# A nanobody against the helical face of a DUF3572 protein

The binder covers a mostly helical surface of a DUF3572 domain-containing protein from Hyphomicrobiales, where hydrophobic side chains lie among small polar and charged ones. Because the structures are modelled, every effect on binding is a prediction too.

Target: MKDITRPTSRTAGATKSTPDAETLAVSALSFIASDPVLMPRFLAMSGIEASDIRRAAAEPGFLAGVLNFLLAHEPSLMAFCEATGSDPAQVGRAAQMLPGGDGSFDRST

Starting nanobody: DVQLQESGGGLVQAGGSLRLSCAASGSTDDIFLRGWWRQAPGKEREFVARIRFDGSAGLADSVKGRFTISIDSAENTLALQMNRLKPEDTAVYYCFAIGFGFYWGQGTQVTVSS

Computed backbone of the complex, before any changes:
């Protein structure tokens, strides 16, 4: 199967403003879900059982948790940033801007 | 495997409306988030909207107030209602779904003429 999960940002920054935090979080989630190692690791590190993913994904802090997962694991963060043309500071700011961005993934789930 | 098929694209005048649909088939039990990306010629792919399993929606700032994302009760069809369309909305629109894997369709062309 070809990797068709990469939302491309090849022309990122040419004439456009900074991507919003939700855009970056969905990109990160797509990146994680495209990788058969990262997706199980994300669930394990987040304390999410596979049978509970739909409920967990509905929580307000879920997208911030996706970004915080990358921020906590530098090799994955750097791979994501390379693939999308993002930088780690941008990821960190996006995580802070999203609901639950203070690391409160465990507050509501 | 999940297969996604977009429909409803076409040519429309600025100020007009279009409704895109995305039919999902295959094993969708693990899908927890669905949405739309778009890509204009010579530009990077841009997030448009996503909807969570419980119906909670999020939209990119560039389309807030003009676009609405929804899922019917069977969760087999995702919709994007696009109102007050502008020439800058011209793009190929891709439906996507996320579960334990990432899935996306072939895209449907939307062209907005001035």
């Amino acid at each position: 199967m070809k990797d068709i999960t990469r939302p491309t940002s090849r022309t990122a920054g040419a004439t456009k403003s900074t991507p919003d935090a939700e855009t970056l979080a969905v990109s990160a989630l797509s990146f994680i879900a495209s990788d058969p190692v990262l997706m199980p690791r994300f669930l394990a590190m987040s304390g999410i059982e596979a049978s509970d993913i739909r409920r967990a994904a509905a929580e307000p802090g879920f997208l911030a948790g996706v970004l915080n997962f990358l921020l906590a694991h530098e090799p994955s963060l750097m791979a994501f940033c390379e693939a999308t043309g993002s930088d780690p500071a941008q990821v960190g700011r996006a995580a802070q801007m999203l609901p639950g961005g203070d690391g409160s993934f465990d507050r509501s789930t | 495997d999940v297969q996604l098929q977009e429909s409803g694209g076409g040519l429309v005048q600025a100020g007009g409306s279009l409704r895109l649909s995305c039919a999902a088939s295959g094993s969708t039990d693990d899908i927890f988030l669905r949405g739309w990306w778009r890509q204009a010629p010579g530009k990077e792919r841009e997030f448009v909207a996503r909807i969570r399993f419980d119906g909670s929606a999020g939209l990119a700032d560039s389309v807030k107030g003009r676009f609405t994302i929804s899922i019917d009760s069977a969760e087999n069809t995702l919709a994007l209602q696009m109102n007050r369309l502008k020439p800058e909305d011209t793009a190929v629109y891709y439906c996507f779904a996320i579960g334990f894997g990432f899935y996306w369709g072939q895209g449907t062309q939307v062209t907005v003429s001035s």

Numbering runs sequentially along each chain, not by an antibody scheme. Initially, the binder's CDR1 loop hydrogen-bonds through its backbone to target Arg54 and sets Phe32 in a hydrophobic patch. CDR2 reaches target Glu22, Arg54 and Ala58, while CDR3 lies along the helix bearing target Val26 and Ala33. Each variant alters the binder and is compared with the parent, the best design so far.

## CDR3 and neighbouring CDR1

What happens when Leu33Met in CDR1 accompanies Phe102Ala in CDR3? The variant is predicted to bind better and becomes the parent. Met33 rests against target Leu29, which leucine only grazed. Phe102 covered target Ser30, Ala33 and Ser34, whereas alanine keeps just Ala33. A small side chain may suit this partly polar spot, but this variant cannot separate the two effects.

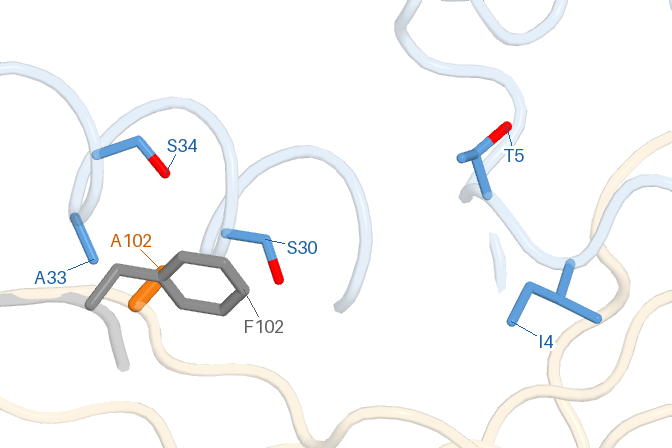
Phe102Ala near target Ser30, Ala33 and Ser34, with the old side chain gray, the new one orange and target residues blue. Dashes in these pictures mark polar contacts in a single prediction; the description keeps to bonds found in a majority of the models.

How does Gly99Asn in CDR3 fare? It is predicted to impair binding and is dropped. Glycine brushes target Ala33 and Met39, and asparagine brushes only Met39. These faint contacts explain little, though the loop may need glycine's flexibility.

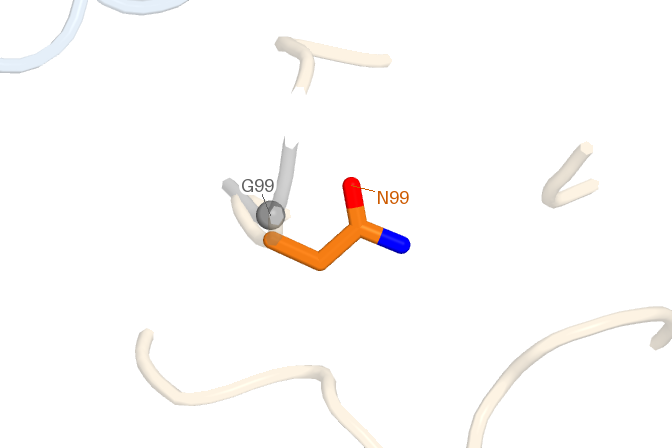
Gly99Asn, with no target residue close enough to be drawn.

## CDR2 and the surrounding contacts

What do Phe53Trp and Ser56Asp do together in CDR2? The modelled interface improves, and both are carried forward. Tryptophan lies against target Arg54 as phenylalanine did, and adds a hydrogen bond to its backbone, which an indole NH can donate. Binder Arg52 takes over the contact with target Ala58 from binder Asp54. Neither residue at 56 touches the target steadily, although the added charge could still contribute.

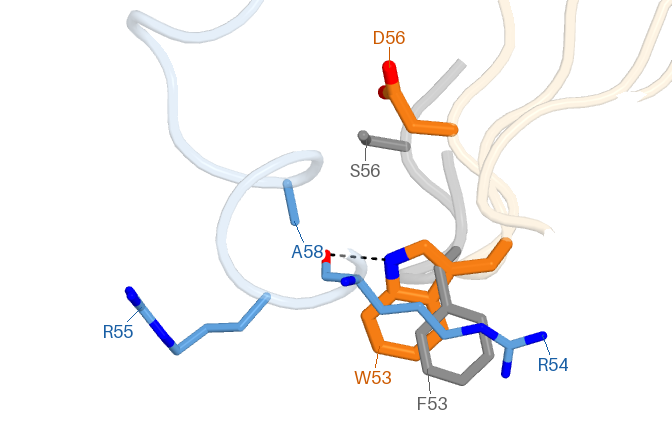
Phe53Trp and Ser56Asp with target Arg54, Arg55 and Ala58.

What about Trp53Tyr with Phe96Trp in CDR3? Predicted binding is about the same, so the parent stays. Tyrosine still meets target Arg54 but loses the backbone hydrogen bond. Trp96 keeps the contact with target Val26 and adds packing and a hydrogen bond at Ser30, while binder Ile98 gains target Ala33. Gains and losses may cancel.

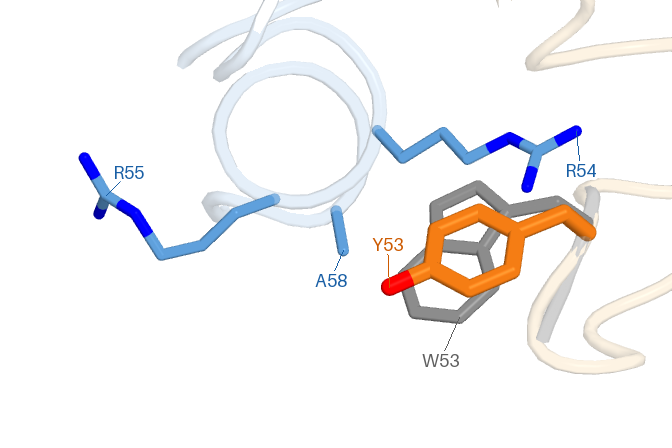
Trp53Tyr with target Arg54, Arg55 and Ala58.

Does the reversal Met33Leu matter? The variant comes out level in the prediction, and Met33 stays. In this parent methionine touches target Val26 and Leu29, while leucine keeps only Val26. That contact with Leu29 thus seems dispensable, hinting that Phe102Ala supplied the earlier gain.

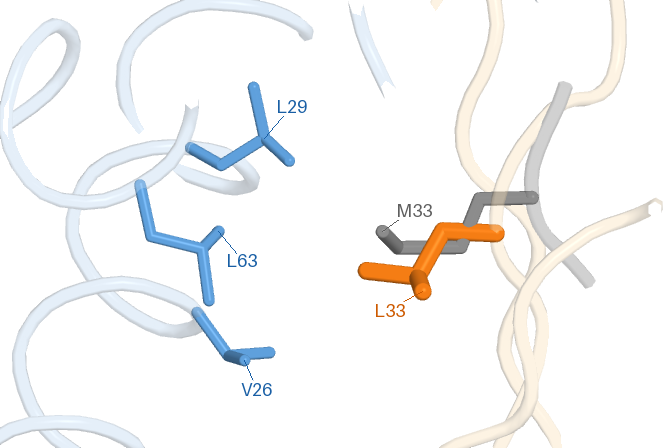
Met33Leu with target Val26, Leu29 and Leu63.

What follows from combining Phe32Leu and Asp54Phe? The pair is expected to reduce affinity and is set aside. Phe32 touches target Leu29, Ile53, Arg54, Ala57 and Phe62, and leucine loses Leu29 and Phe62. Phe54 leans on target Ala58, which aspartate only skimmed, while binder Arg52 trades Ala58 for a hydrogen bond to the target's Ala57 backbone. Binder Arg50 also gains target Val26. Either change could be responsible.

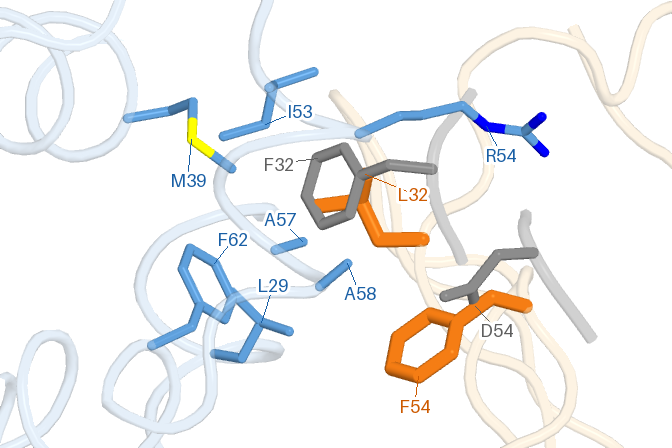
Phe32Leu and Asp54Phe with target Leu29, Ile53, Arg54, Ala57, Ala58 and Phe62.

What does Phe32Val do alone? The modelled interface is about as good, and the parent is retained. Valine holds target Ile53, Arg54 and Ala57 but gives up Leu29 and Phe62. The ring's full reach is apparently not essential.

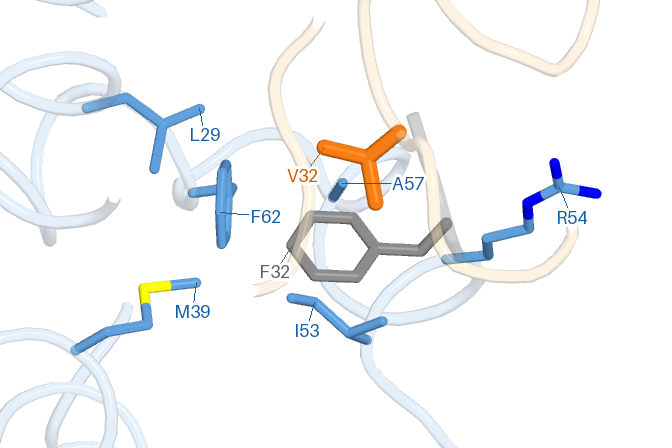
Phe32Val with target Leu29, Ile53, Arg54, Ala57 and Phe62.

How does Asp54Tyr compare with the parent? It is predicted to bind worse and is not kept. The ring sits against target Ala58 more fully than aspartate, and binder Arg52 again shifts from Ala58 to the Ala57 backbone. That shift, or losing a negative charge near the target's arginines, may outweigh the new contact.

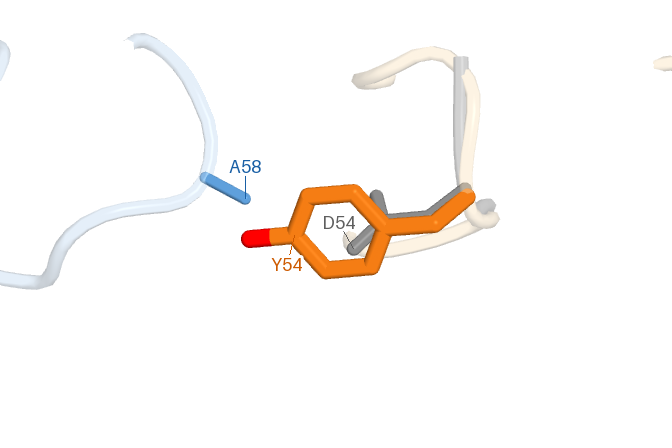
Asp54Tyr beside target Ala58.

What results from Arg52Asp in CDR2 plus Gly101Ala in CDR3? The variant comes out behind in the prediction and is dropped. Arginine's long side chain lay against target Ala58, whereas the short aspartate merely grazes Ala57. Position 101 only brushes target Ala33 either way. The lost packing is a plausible cause, though neither change is isolated.

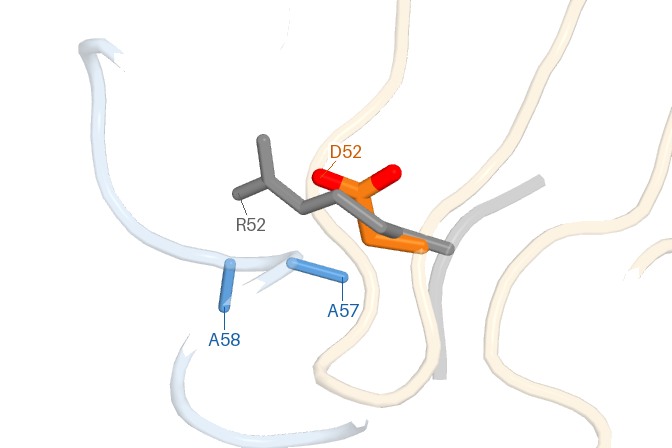
Arg52Asp with target Ala57 and Ala58.

## CDR1, CDR3 and the hydrophobic surface

What is the effect of Asp29Ile in CDR1 with Ile98Pro in CDR3? The modelled interface deteriorates sharply, and the parent stays. Asp29 made a backbone hydrogen bond to target Arg54, and Ile98 rested on target Leu29 and Ser30. The variant has no reliable placement, so its contacts cannot be read. Proline may distort CDR3, but the lost charge could also matter.

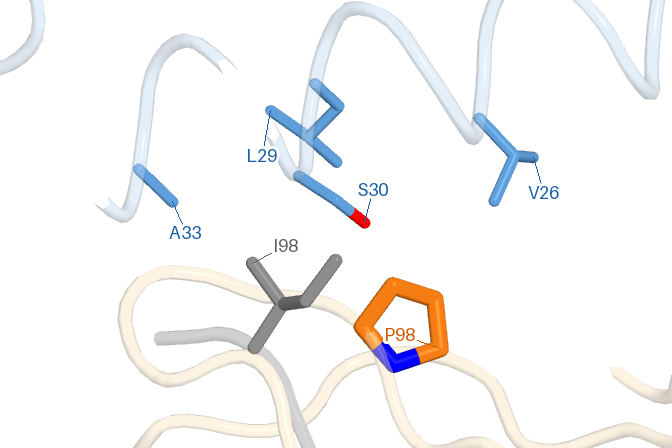
Ile98Pro with target Val26, Leu29, Ser30 and Ala33.

And Phe100Leu in CDR3? It is expected to enhance affinity and becomes the parent. Phenylalanine touched target Leu43, Ala50 and Ile53, and leucine keeps Ala50 and Ile53. The contacts alone do not explain the gain, but a smaller, flexible hydrophobic side chain may settle here more easily.

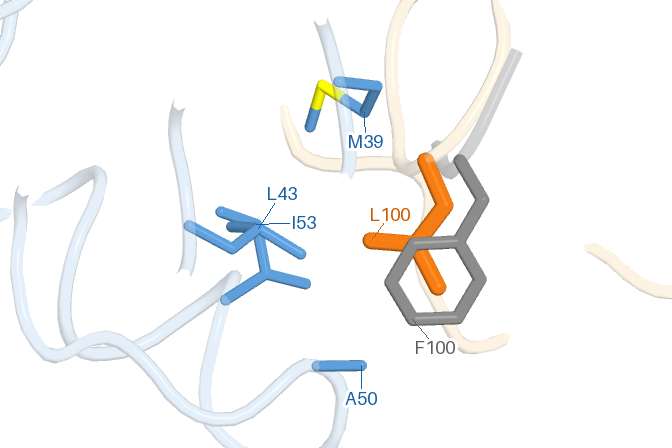
Phe100Leu with target Met39, Leu43, Ala50 and Ile53.

How do Asp29Met and Asp56Ile fare together? They are predicted to impair binding, and neither is kept. Position 29 retains its backbone hydrogen bond to target Arg54, and position 56 still has no lasting contact, but the binder shifts on the target. Removing two negative charges may weaken attraction to this arginine-bearing surface.

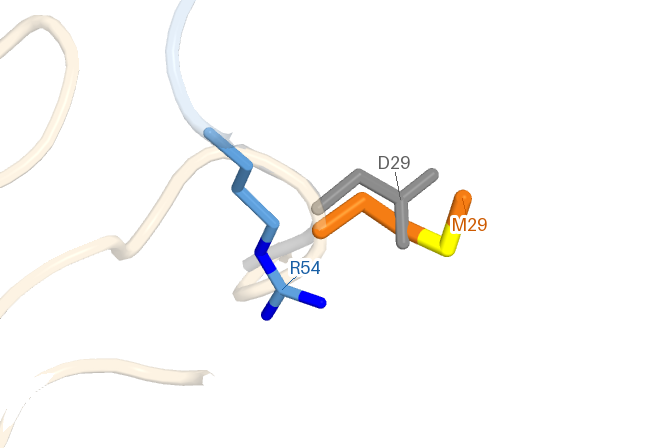
Asp29Met beside target Arg54.

What happens with Phe32Trp? The variant is predicted to bind far worse and is discarded. Tryptophan keeps target Leu29, Ile53, Ala57 and Phe62 but loses Arg54, and binder Thr28 loses its backbone hydrogen bond to that arginine. The larger ring probably pushes CDR1 out of position.

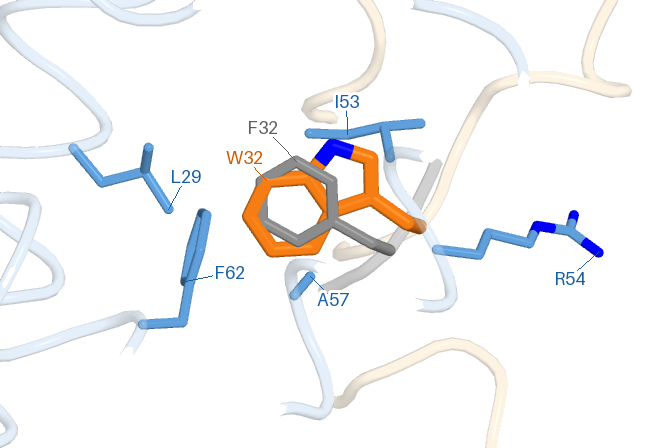
Phe32Trp with target Leu29, Ile53, Arg54, Ala57 and Phe62.

What do Asp29Glu and Asp30Thr do in CDR1? Expected affinity is essentially unchanged, so the parent stays. Glu29 preserves both the charge and the backbone hydrogen bond to target Arg54. Thr30 skims target Ile53 and Arg54 as aspartate did, and now Ala50 too, while binder Leu100 loses Ile53. The charge at 30 appears dispensable in this combination.

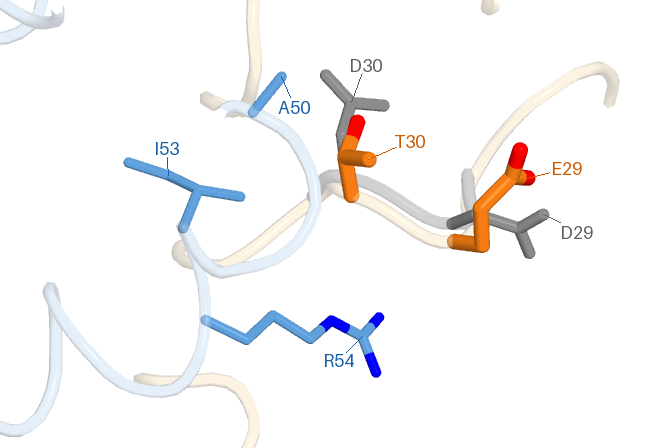
Asp29Glu and Asp30Thr with target Ala50, Ile53 and Arg54.

What comes of pairing Asp29Trp with Ile98Trp? The variant falls far behind in the prediction and is dropped. The binder adopts a different pose, with Trp98 on target Ser27 instead of Leu29 and Ser30. Trp29 keeps the backbone hydrogen bond to target Arg54 and also lies against it. Bulk at 98 may prevent the original fit, though position 29 could share the blame.

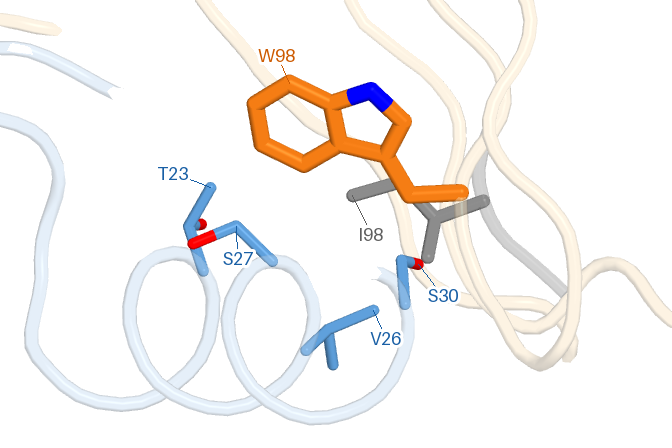
Ile98Trp with target Thr23, Val26, Ser27 and Ser30, the old binder laid onto the new pose.

How does Phe32Leu behave by itself? It is predicted to bind worse, and Phe32 stays. Leucine keeps target Ile53, Arg54 and Ala57 but loses Leu29 and Phe62, and binder Met33 also loses target Leu29. Valine gave up the same contacts at 32 without penalty in an earlier parent, so size alone is no explanation. Branching, or leaving target Leu29 less covered, may matter.

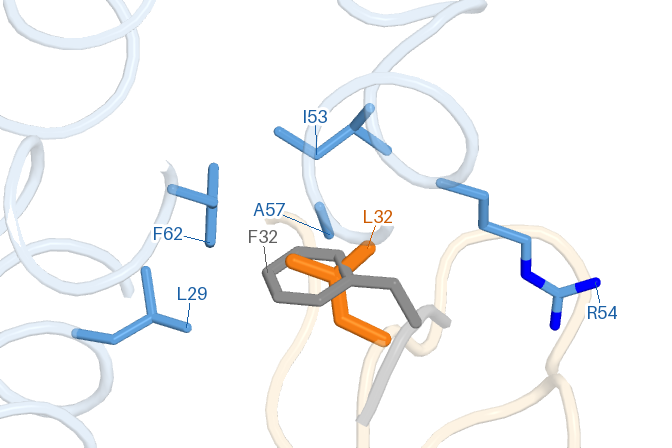
Phe32Leu with target Leu29, Ile53, Arg54, Ala57 and Phe62.

## CDR2 beside target Ala58

What does Asp54Asn do? It is expected to reduce affinity and is not kept. Asparagine grazes target Ala58 as aspartate does, yet the pose shifts and binder Arg52 moves from Ala58 to the Ala57 backbone. Since this similarly sized residue echoes the aromatic replacements, lost charge is a likelier common cause than bulk.

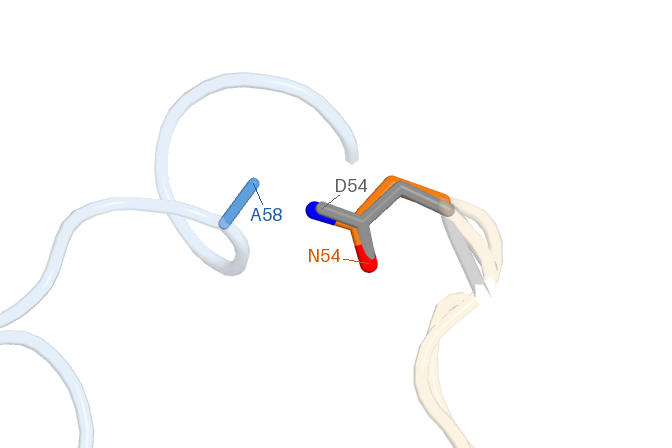
Asp54Asn beside target Ala58.

What about Trp53Tyr together with Asp56Ser? The modelled interface deteriorates, and the parent stays. Tyrosine touches target Arg54 but lacks tryptophan's backbone hydrogen bond and its contact with Ala58, which binder Arg52 also loses. Position 56 remains without a steady contact. Tyr53 was tolerated alongside Trp96 and Asp56, so either Trp96 compensated or the charge at 56 helps.

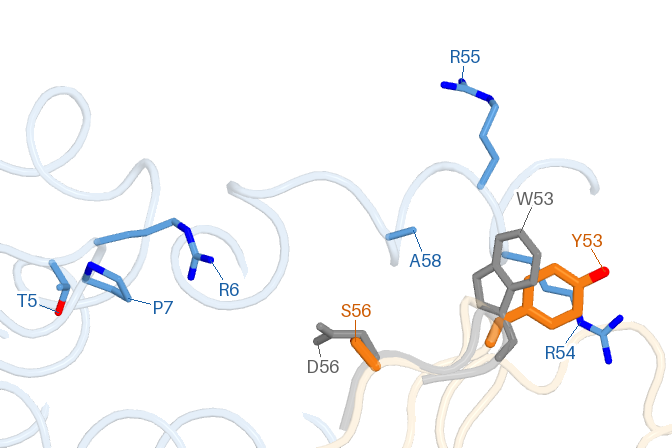
Trp53Tyr and Asp56Ser with target Arg54, Arg55 and Ala58.

## What the target wants

The best design carries Leu33Met, Phe53Trp, Ser56Asp, Phe100Leu and Phe102Ala. It is predicted to bind far better than the start, with a confidently modelled interface.

Final nanobody: DVQLQESGGGLVQAGGSLRLSCAASGSTDDIFMRGWWRQAPGKEREFVARIRWDGDAGLADSVKGRFTISIDSAENTLALQMNRLKPEDTAVYYCFAIGLGAYWGQGTQVTVSS

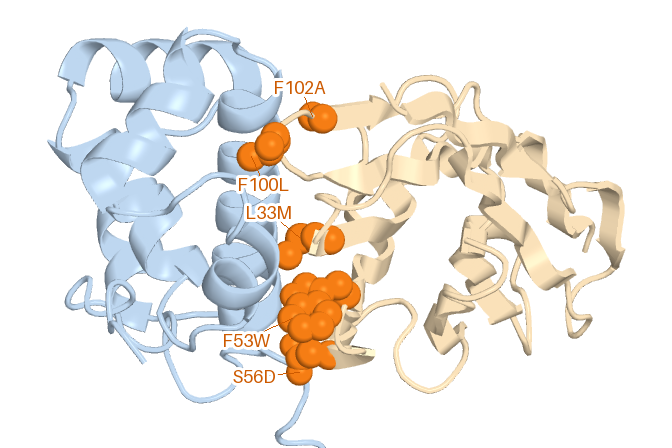
The whole final complex, target pale blue and binder pale orange, with side chains that differ from the start as orange spheres.

The predictions favor a binder that holds target Arg54 through the backbone of CDR1 residues 28, 29 and 31, with Trp53 alongside. Phe32 suits the hydrophobic patch around target Leu29, Ile53 and Phe62, and valine is tolerated. Binder Arg50 pairs with target Glu22, and binder Arg52 rests on target Ala58, supported by an aspartate at 54. Negative charge at binder positions 29 and 56 may also help, though neither is tested alone.

CDR3 appears to need modest side chains: isoleucine at 98, glycine at 99, leucine at 100 and probably alanine at 102, whose backbone hydrogen-bonds to that of target Ala33 in the final model. The predictions argue against tryptophan or leucine at 32, asparagine at 99 and neutral replacements at 54, and less certainly against proline or tryptophan at 98.